Changing a minibinder against a DUF2190 family protein

A methionine on a strand of the target, a DUF2190 family protein from Micrococcaceae, offered a flexible, nonpolar side chain at a site made of strands and loops. The binder was an 89-residue miniprotein. Nothing here was made or tested in a laboratory; all structures and binding outcomes are predictions.

Target sequence: MAKFIEGNHFSAPAAADLSALQYKAVKLDSTGKVVAATAATDVILGVLDNTPVSGELASIWLRTSNGTFKVKLGGTVAVGDAVTSNGSSAGITTTTAGNQIIGYAVQAGVSGDIIEVMPSTAKY

Starting binder: MSKEELRKFLRRQNVQMMKRILQLFKQAYKKNKKLVAMLQAVEIKAEETGDAEEGTRILIKAFKGSKAQNVFAHFLQRIQEDEQLIDSM

Co-folded model of the target and the binder:
Amino acid sequence: MAKFIEGNHFSAPAAADLSALQYKAVKLDSTGKVVAATAATDVILGVLDNTPVSGELASIWLRTSNGTFKVKLGGTVAVGDAVTSNGSSAGITTTTAGNQIIGYAVQAGVSGDIIEVMPSTAKY
Amino acid sequence: MSKEELRKFLRRQNVQMMKRILQLFKQAYKKNKKLVAMLQAVEIKAEETGDAEEGTRILIKAFKGSKAQNVFAHFLQRIQEDEQLIDSM
């Protein structure tokens, strides 16, 4: 089966230098450009899959994906935890109602680790 | 694409996601030989039938009392949402 069939990537220009934000949560600004997510209650589009600087195309693995994807952590996460964004766009566990869920952890990890999640479009 | 072709396609996509999840679980639980054997059997059956639903239900029961159950409970929701979407067409 060809990888192309996944259709779960989205590309749009980066509104800022996002080169340090690979595998972290992103959203769209009011003009449709990609910016960092800065809160668990942001409308999180997905996670950044490349390292764009301002004006370059960001490649985003969408929360609507039909595959697992990588998330860089900002704290300790256990298998099965619901994962959201912290203020630095990093994945953290949430149990707070209303927080956006990027996915459910399929691996455990600590801050700075990159783990795979099963994607979700739910709120906690 | 026909309704049934789309159903088969989405089911195969879910089987691929299950396989990846189970690869990661087999690594994480490698010292539990019984669990690894069950994960392998579920994976093989899903591959064979092109359908992840029965296996996911088995795994939900197997991980009762563990937070890891959440992975399979929410994966089952995804499978059911796919079927509902197709049924509504």

That methionine, Met118, and the target's Val106 formed a hydrophobic patch. Around it lay the target's acidic Asp81 and Glu116, aromatic Tyr104, and a loop containing Ser65, Asn66 and Gly67. The binder met this surface with helices 1 and 4. Each round altered the best design so far, called the template, and was judged against it.

Round 1. V71T weakened the modelled interaction. The binder's Val71, on helix 4, had only grazed the target around Val106 and Met118. Threonine hydrogen-bonded to the backbone of the target's Gly80 and Ala105, but the binder's Asn70 lost its own bond to Gly80. That exchange may not have repaid the cost of putting a hydroxyl beside a nonpolar patch.

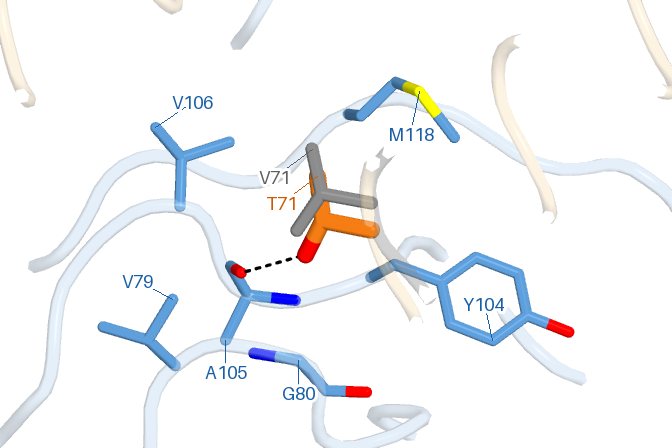
V71T near the target's Gly80, Ala105 and Val106, with the old side chain in gray, the new one in orange and target residues in blue. Each close-up shows one of several predicted models, with close polar atoms joined by dashes; only those that persist from model to model count as bonds in the text.

Round 2. F25W+F75M was computed to be unfavorable. On helix 1, Phe25 had rested against the target's Val79 and Val106; tryptophan stayed on Val79 and hydrogen-bonded to the Val106 backbone. On helix 4, methionine kept the contact Phe75 had made with the target's Met118. This round alone could not assign the loss to either change.

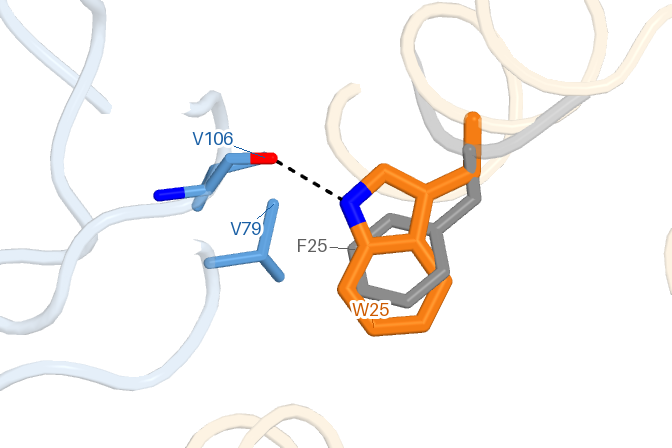
F25W with the target's Val79 and Val106.

Round 3. With F72L, the modelled interaction got weaker. Neither side chain at this helix 4 position touched the target consistently, and the small gains elsewhere, such as the binder's Val71 reaching the target's Met118, did not explain the result. Phenylalanine may have supported the binder's own fold.

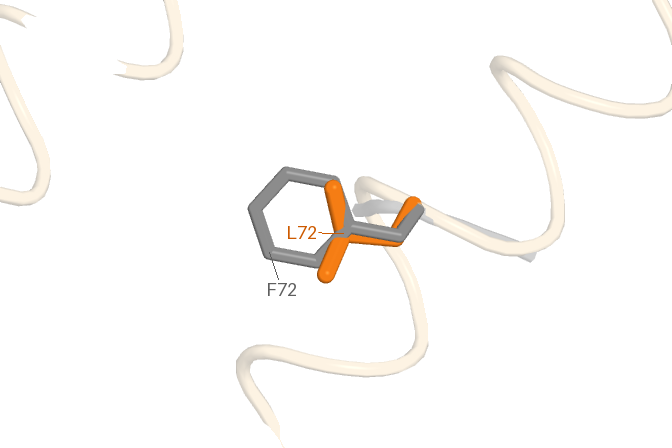
F72L, with no target residue near enough to be drawn.

Round 4. L24W was computed to be strongly unfavorable. Leu24, on helix 1, had lain against the target's Val106, Gln107 and Glu116. Tryptophan retained these partners and added a hydrogen bond to Glu116, so the contacts alone did not account for the loss. The large, rigid indole probably fitted the space poorly.

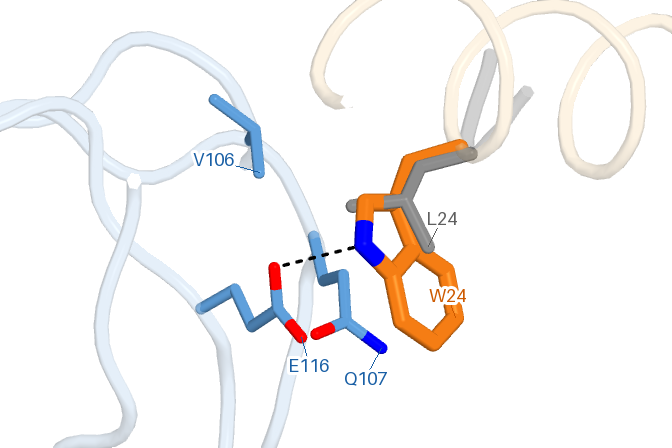
L24W with the target's Val106, Gln107 and Glu116.

Round 5. F75M, now by itself, made the modelled interaction weaker. Methionine still met the target's Met118, but the binder's His74 lost its hydrogen bond to the target's Tyr104 and leaned on Met118 and Ser120. A flat ring likely covered Met118 better than a flexible chain. This change could also have accounted for the loss in round 2.

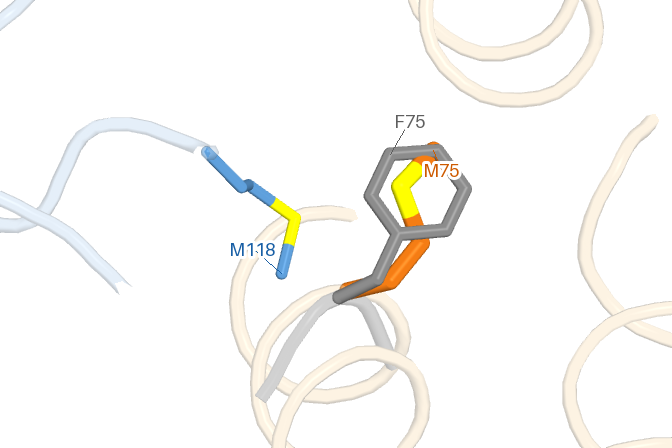
F75M beside the target's Met118.

Round 6. R78F was unfavorable in the computation. From helix 4, Arg78 had hydrogen-bonded to the target's Asn66 and to the backbone of Ser65 and Pro119. Phenylalanine merely leaned against Asn66. This polar edge seemed to need hydrogen-bond donors, which a guanidinium group supplies and a phenyl ring lacks.

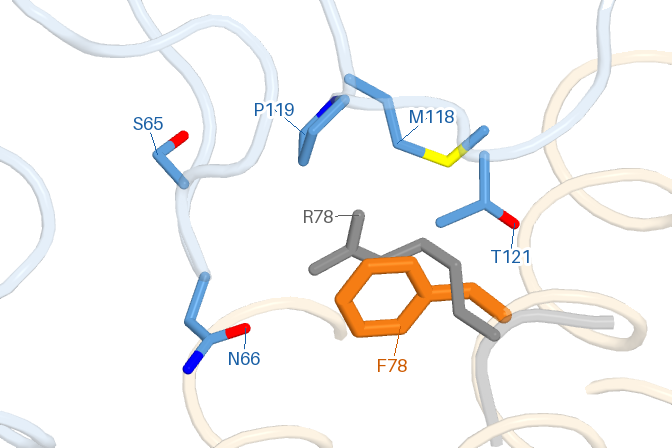
R78F with the target's Ser65, Asn66 and Pro119.

Round 7. For R20Y+F75N, the modelled interaction was far weaker. The variant could not be placed reliably on the target, so its contacts were unknown. In the template, Arg20 on helix 1 formed a salt bridge with the target's Glu116, and Phe75 covered Met118. Removing both the charge and the nonpolar ring plausibly cost too much, though their shares could not be separated.

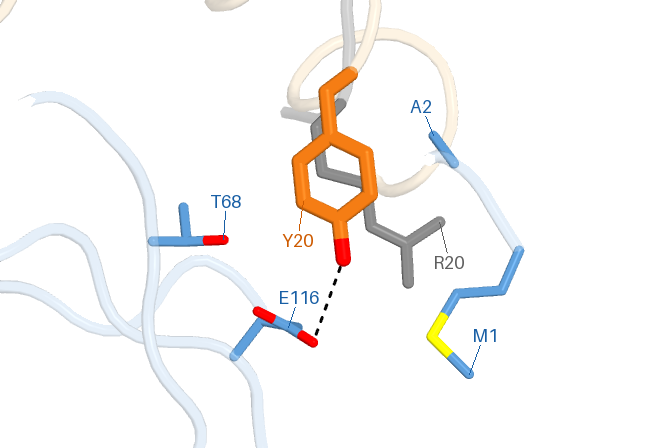
R20Y with the target's Thr68 and Glu116.

Round 8. R20K weakened the modelled interaction sharply. Lysine preserved the salt bridge to the target's Glu116 and also touched and hydrogen-bonded to Thr68, so no missing contact explained the drop. Positive charge was apparently not enough; arginine's longer reach and planar head may have paired better with the carboxylate.

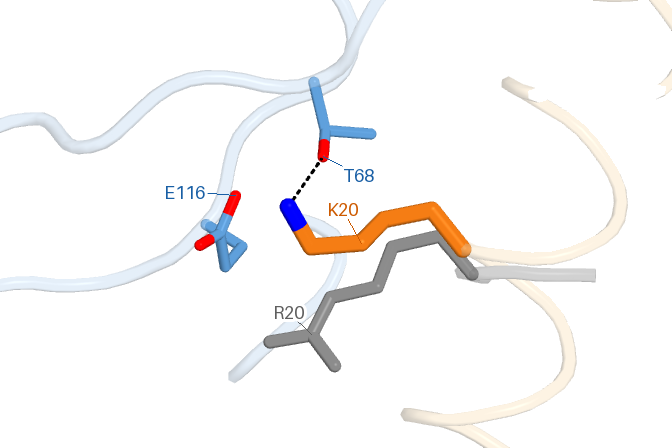
R20K with the target's Thr68 and Glu116.

Round 9. L24V was computed to be highly unfavorable. Valine still touched the target's Val106 and Gln107 but no longer reached Glu116. It is shorter than leucine and, being branched close to the backbone, less suited to a helix. Taken with tryptophan, it suggested a narrow tolerance for size and shape here.

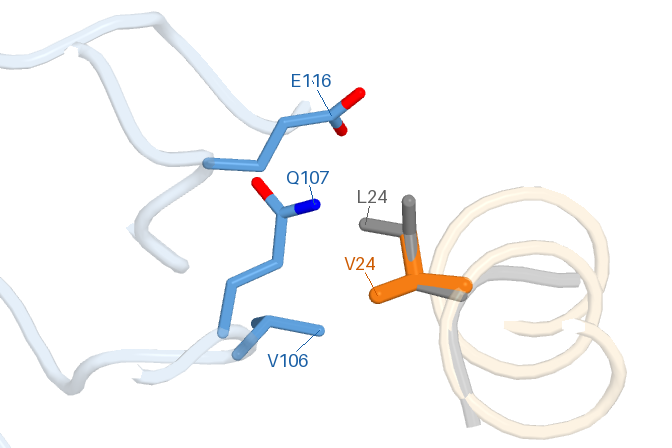
L24V with the target's Val106, Gln107 and Glu116.

Round 10. After F75L, the modelled interaction was weaker. Leucine stayed against the target's Met118, and the binder's Met17 picked up the target's Pro119. As with methionine, a nonpolar replacement kept the contact yet fell short of phenylalanine, perhaps because an aromatic face pairs well with methionine's polarizable sulfur.

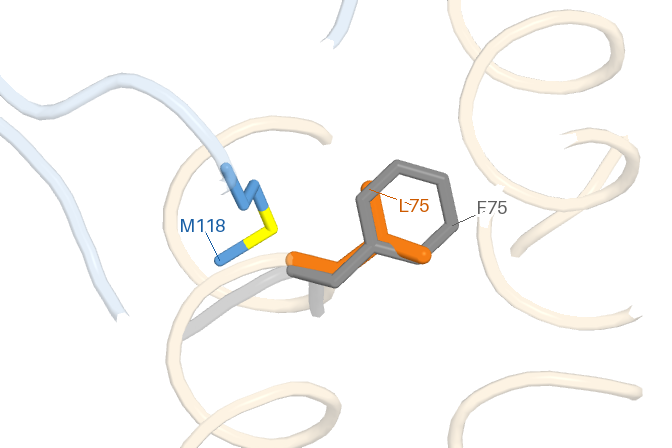
F75L beside the target's Met118.

Round 11. F9W+R78M left the modelled interaction much weaker. On helix 1, tryptophan did not hold the contact Phe9 had made with the target's Ile5. Methionine gave up the hydrogen bonds of Arg78 and only brushed the target's Met118 and Pro119. This agreed with round 6, but either change could have contributed.

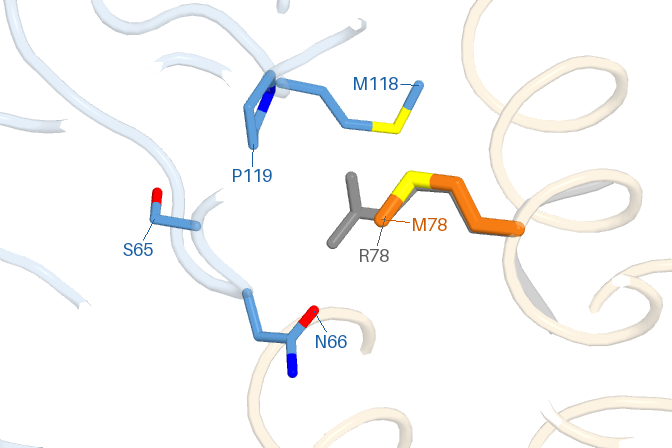
R78M with the target's Ser65, Asn66, Met118 and Pro119.

Round 12. The computed effect of M17R was strongly unfavorable. Arginine lay along the target's Asn66 and Gly67, as Met17 had done from helix 1, but formed no salt bridge. Meanwhile the binder's Ile21 lost its hold on the target's Val106 and Met118. A longer, charged side chain may have disturbed the seating of this helix on the hydrophobic patch.

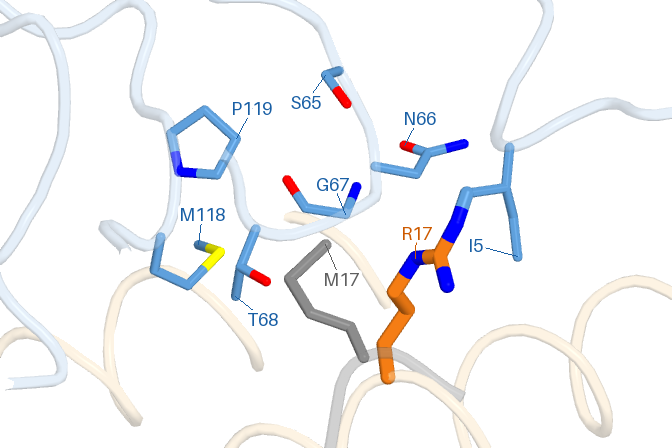
M17R with the target's Asn66, Gly67 and Met118.

Round 13. F75N alone greatly weakened the modelled interaction. Asparagine still touched the target's Met118, but a small polar amide is a poor cover for a nonpolar side chain, which probably explained why it fared worse than leucine or methionine. The heavy loss in round 7 therefore could not simply be charged to R20Y.

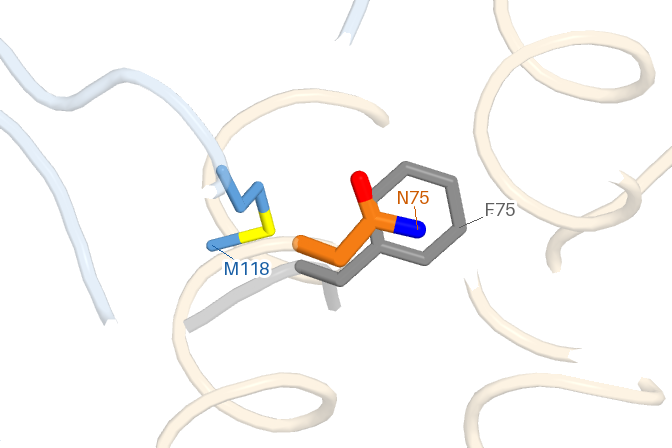
F75N beside the target's Met118.

Round 14. I21W was computed to be very unfavorable. Like Ile21 on helix 1, tryptophan contacted the target's Val106 and Met118. On helix 4, however, the binder's Asn70 and Val71 made new contacts, while His74 lost its hydrogen bond to the target's Tyr104. The extra bulk appeared to force adjustments in the neighboring helix.

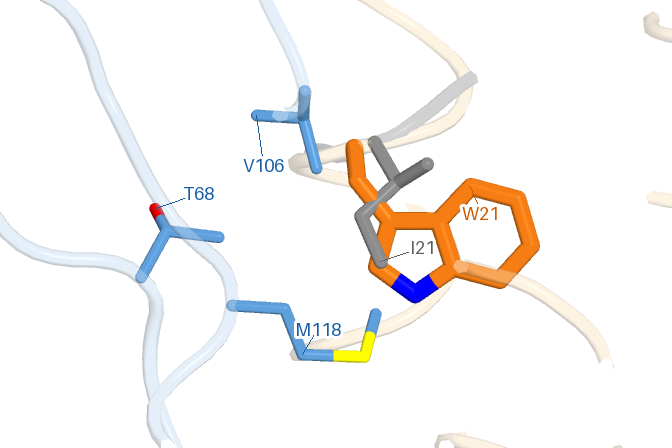
I21W with the target's Thr68, Val106 and Met118.

Round 15. With L24A, the modelled interaction became far weaker. Alanine touched only Val106 of the target, leaving Gln107 and Glu116 uncovered, and new contacts elsewhere did not compensate. Since alanine suits helices well, lost packing was the likelier cause. Both larger and smaller side chains had now fallen well short of leucine.

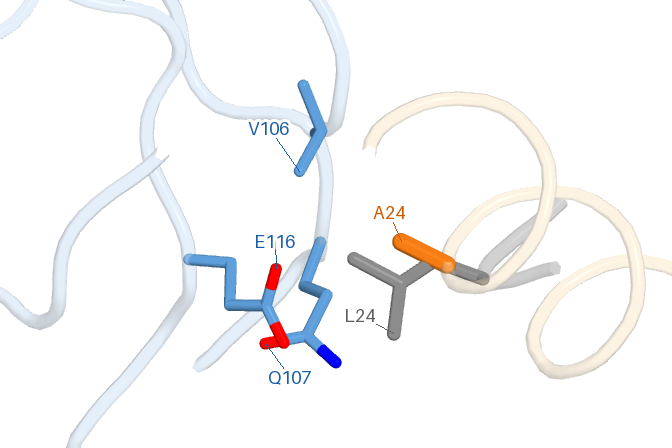
L24A with the target's Val106, Gln107 and Glu116.

Round 16. L6M strengthened the modelled interaction. Neither leucine nor methionine at this early helix 1 position had a lasting contact with the target, so the contacts offered no explanation. An indirect effect on the binder's own packing was possible. The variant became the template.

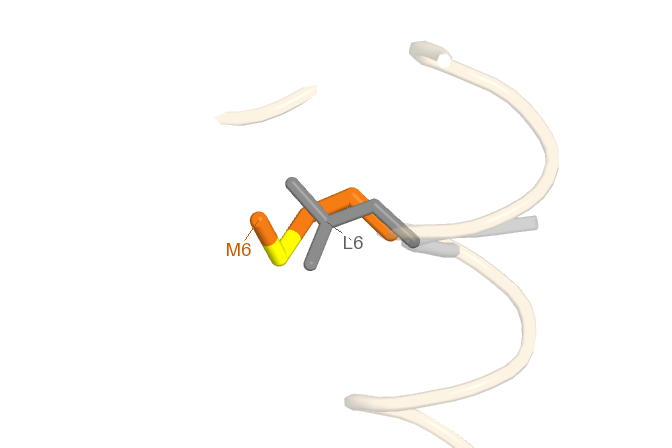
L6M, with no target residue near enough to be drawn.

Round 17. I21K was computed to be strongly unfavorable. No dependable bound arrangement emerged for this variant. Isoleucine had sat on the target's Val106 and Met118, where lysine would presumably have had to bury a charge against nonpolar groups. Together with round 14, this pointed to a need for a compact hydrophobic residue.

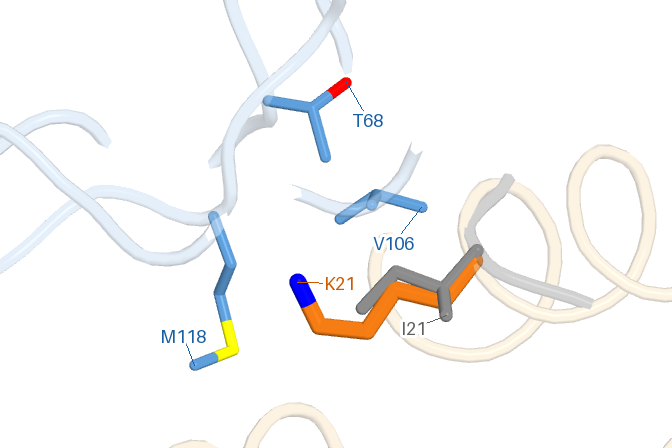
I21K, laid onto the template's pose, with the target's Thr68, Val106 and Met118.

Round 18. F9E+F25L made the modelled interaction stronger. In this template the binder's Phe9 no longer touched the target consistently, and glutamate came close to the target's Glu6, a pairing that would normally repel. Leu25 kept the target's Val106 but let go of Val79. Elsewhere, the binder's Gln13 gained a hydrogen bond to the target's Asn66, and Arg20 reached Thr68. These gains may have helped, but neither change could be credited alone. Both were carried into the template.

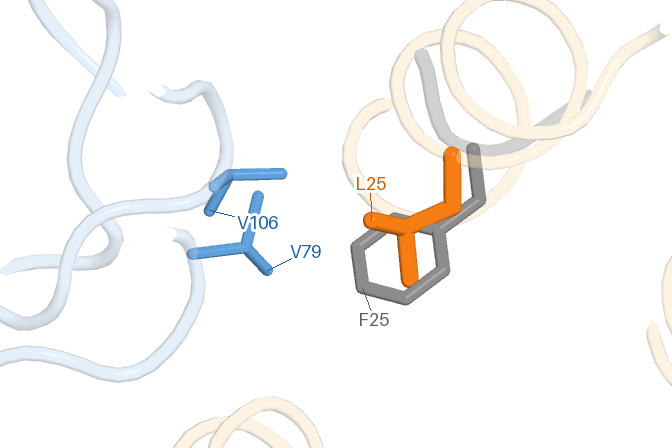
F25L with the target's Val79 and Val106.

Round 19. D82Q was computed to be favorable and was kept. Asp82, on helix 4, had formed a salt bridge with the target's Lys3; glutamine hydrogen-bonded to the target's Asn66 instead. The binder's Arg78 was no longer close to the like charge of Lys3, and Met17 replaced Arg20 in touching the target's Thr68. A neutral amide at Asn66, along with less repulsion, may have outweighed the lost ion pair.

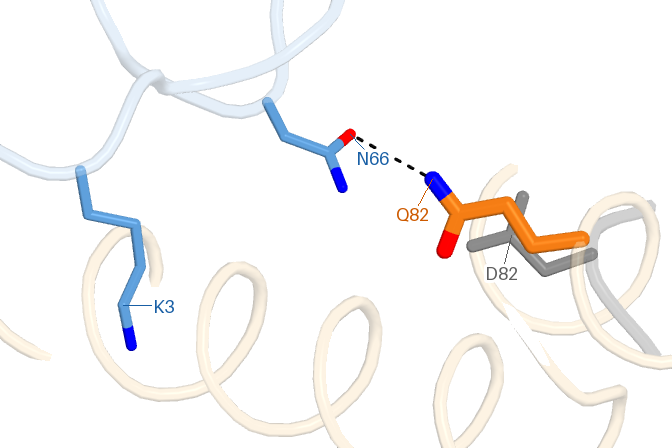
D82Q with the target's Lys3 and Asn66.

The best design overall carried L6M+F9E+F25L+D82Q. Its modelled interaction was much stronger than that of the starting binder, and its interface was predicted with confidence.

Final binder: MSKEEMRKELRRQNVQMMKRILQLLKQAYKKNKKLVAMLQAVEIKAEETGDAEEGTRILIKAFKGSKAQNVFAHFLQRIQEQEQLIDSM

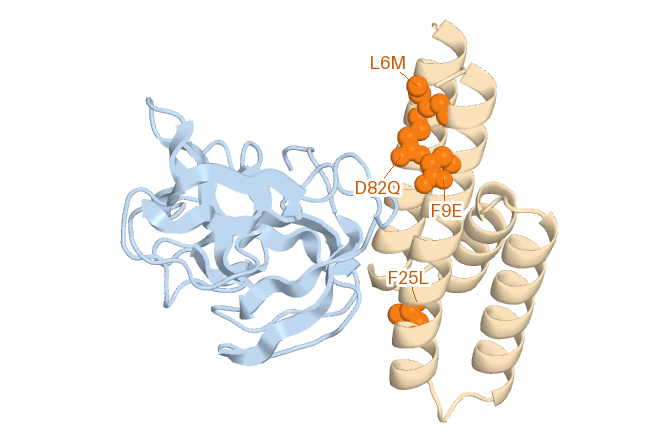
The whole final complex, with the target in pale blue, the binder in pale orange and side chains that differ from the start as orange spheres.

For this target, the predictions favored a closely fitted nonpolar center. That meant the binder's Ile21 on the target's Val106 and Met118, Leu24 across Val106, Gln107 and Glu116, and aromatic Phe75 on Met118, with Met17 along the Asn66 loop. Leucine served at binder position 25, though it was only tried in a pair.

Around that center, the predictions favored specific polar partners: the binder's Arg20 for the target's Glu116, Arg78 for Asn66 and the nearby backbone, and neutral Gln82 for Asn66, which Gln13 also engaged. The binder's Lys67, Asn70 and His74 met the target's Asp81, Gly80 and Tyr104, respectively, but were never varied. Away from the target, Met6 and Phe72 were preferred for reasons the contacts did not reveal.

The predictions argued against extra bulk at binder positions 21 and 24, shorter side chains at 24, positive charge at 17 or 21, and polar groups at 71 or 75. They also disfavored lysine in place of Arg20 and nonpolar replacements for Arg78. An added hydrogen bond was not enough to strengthen predicted binding where the side chain seemed to suit its surroundings less well.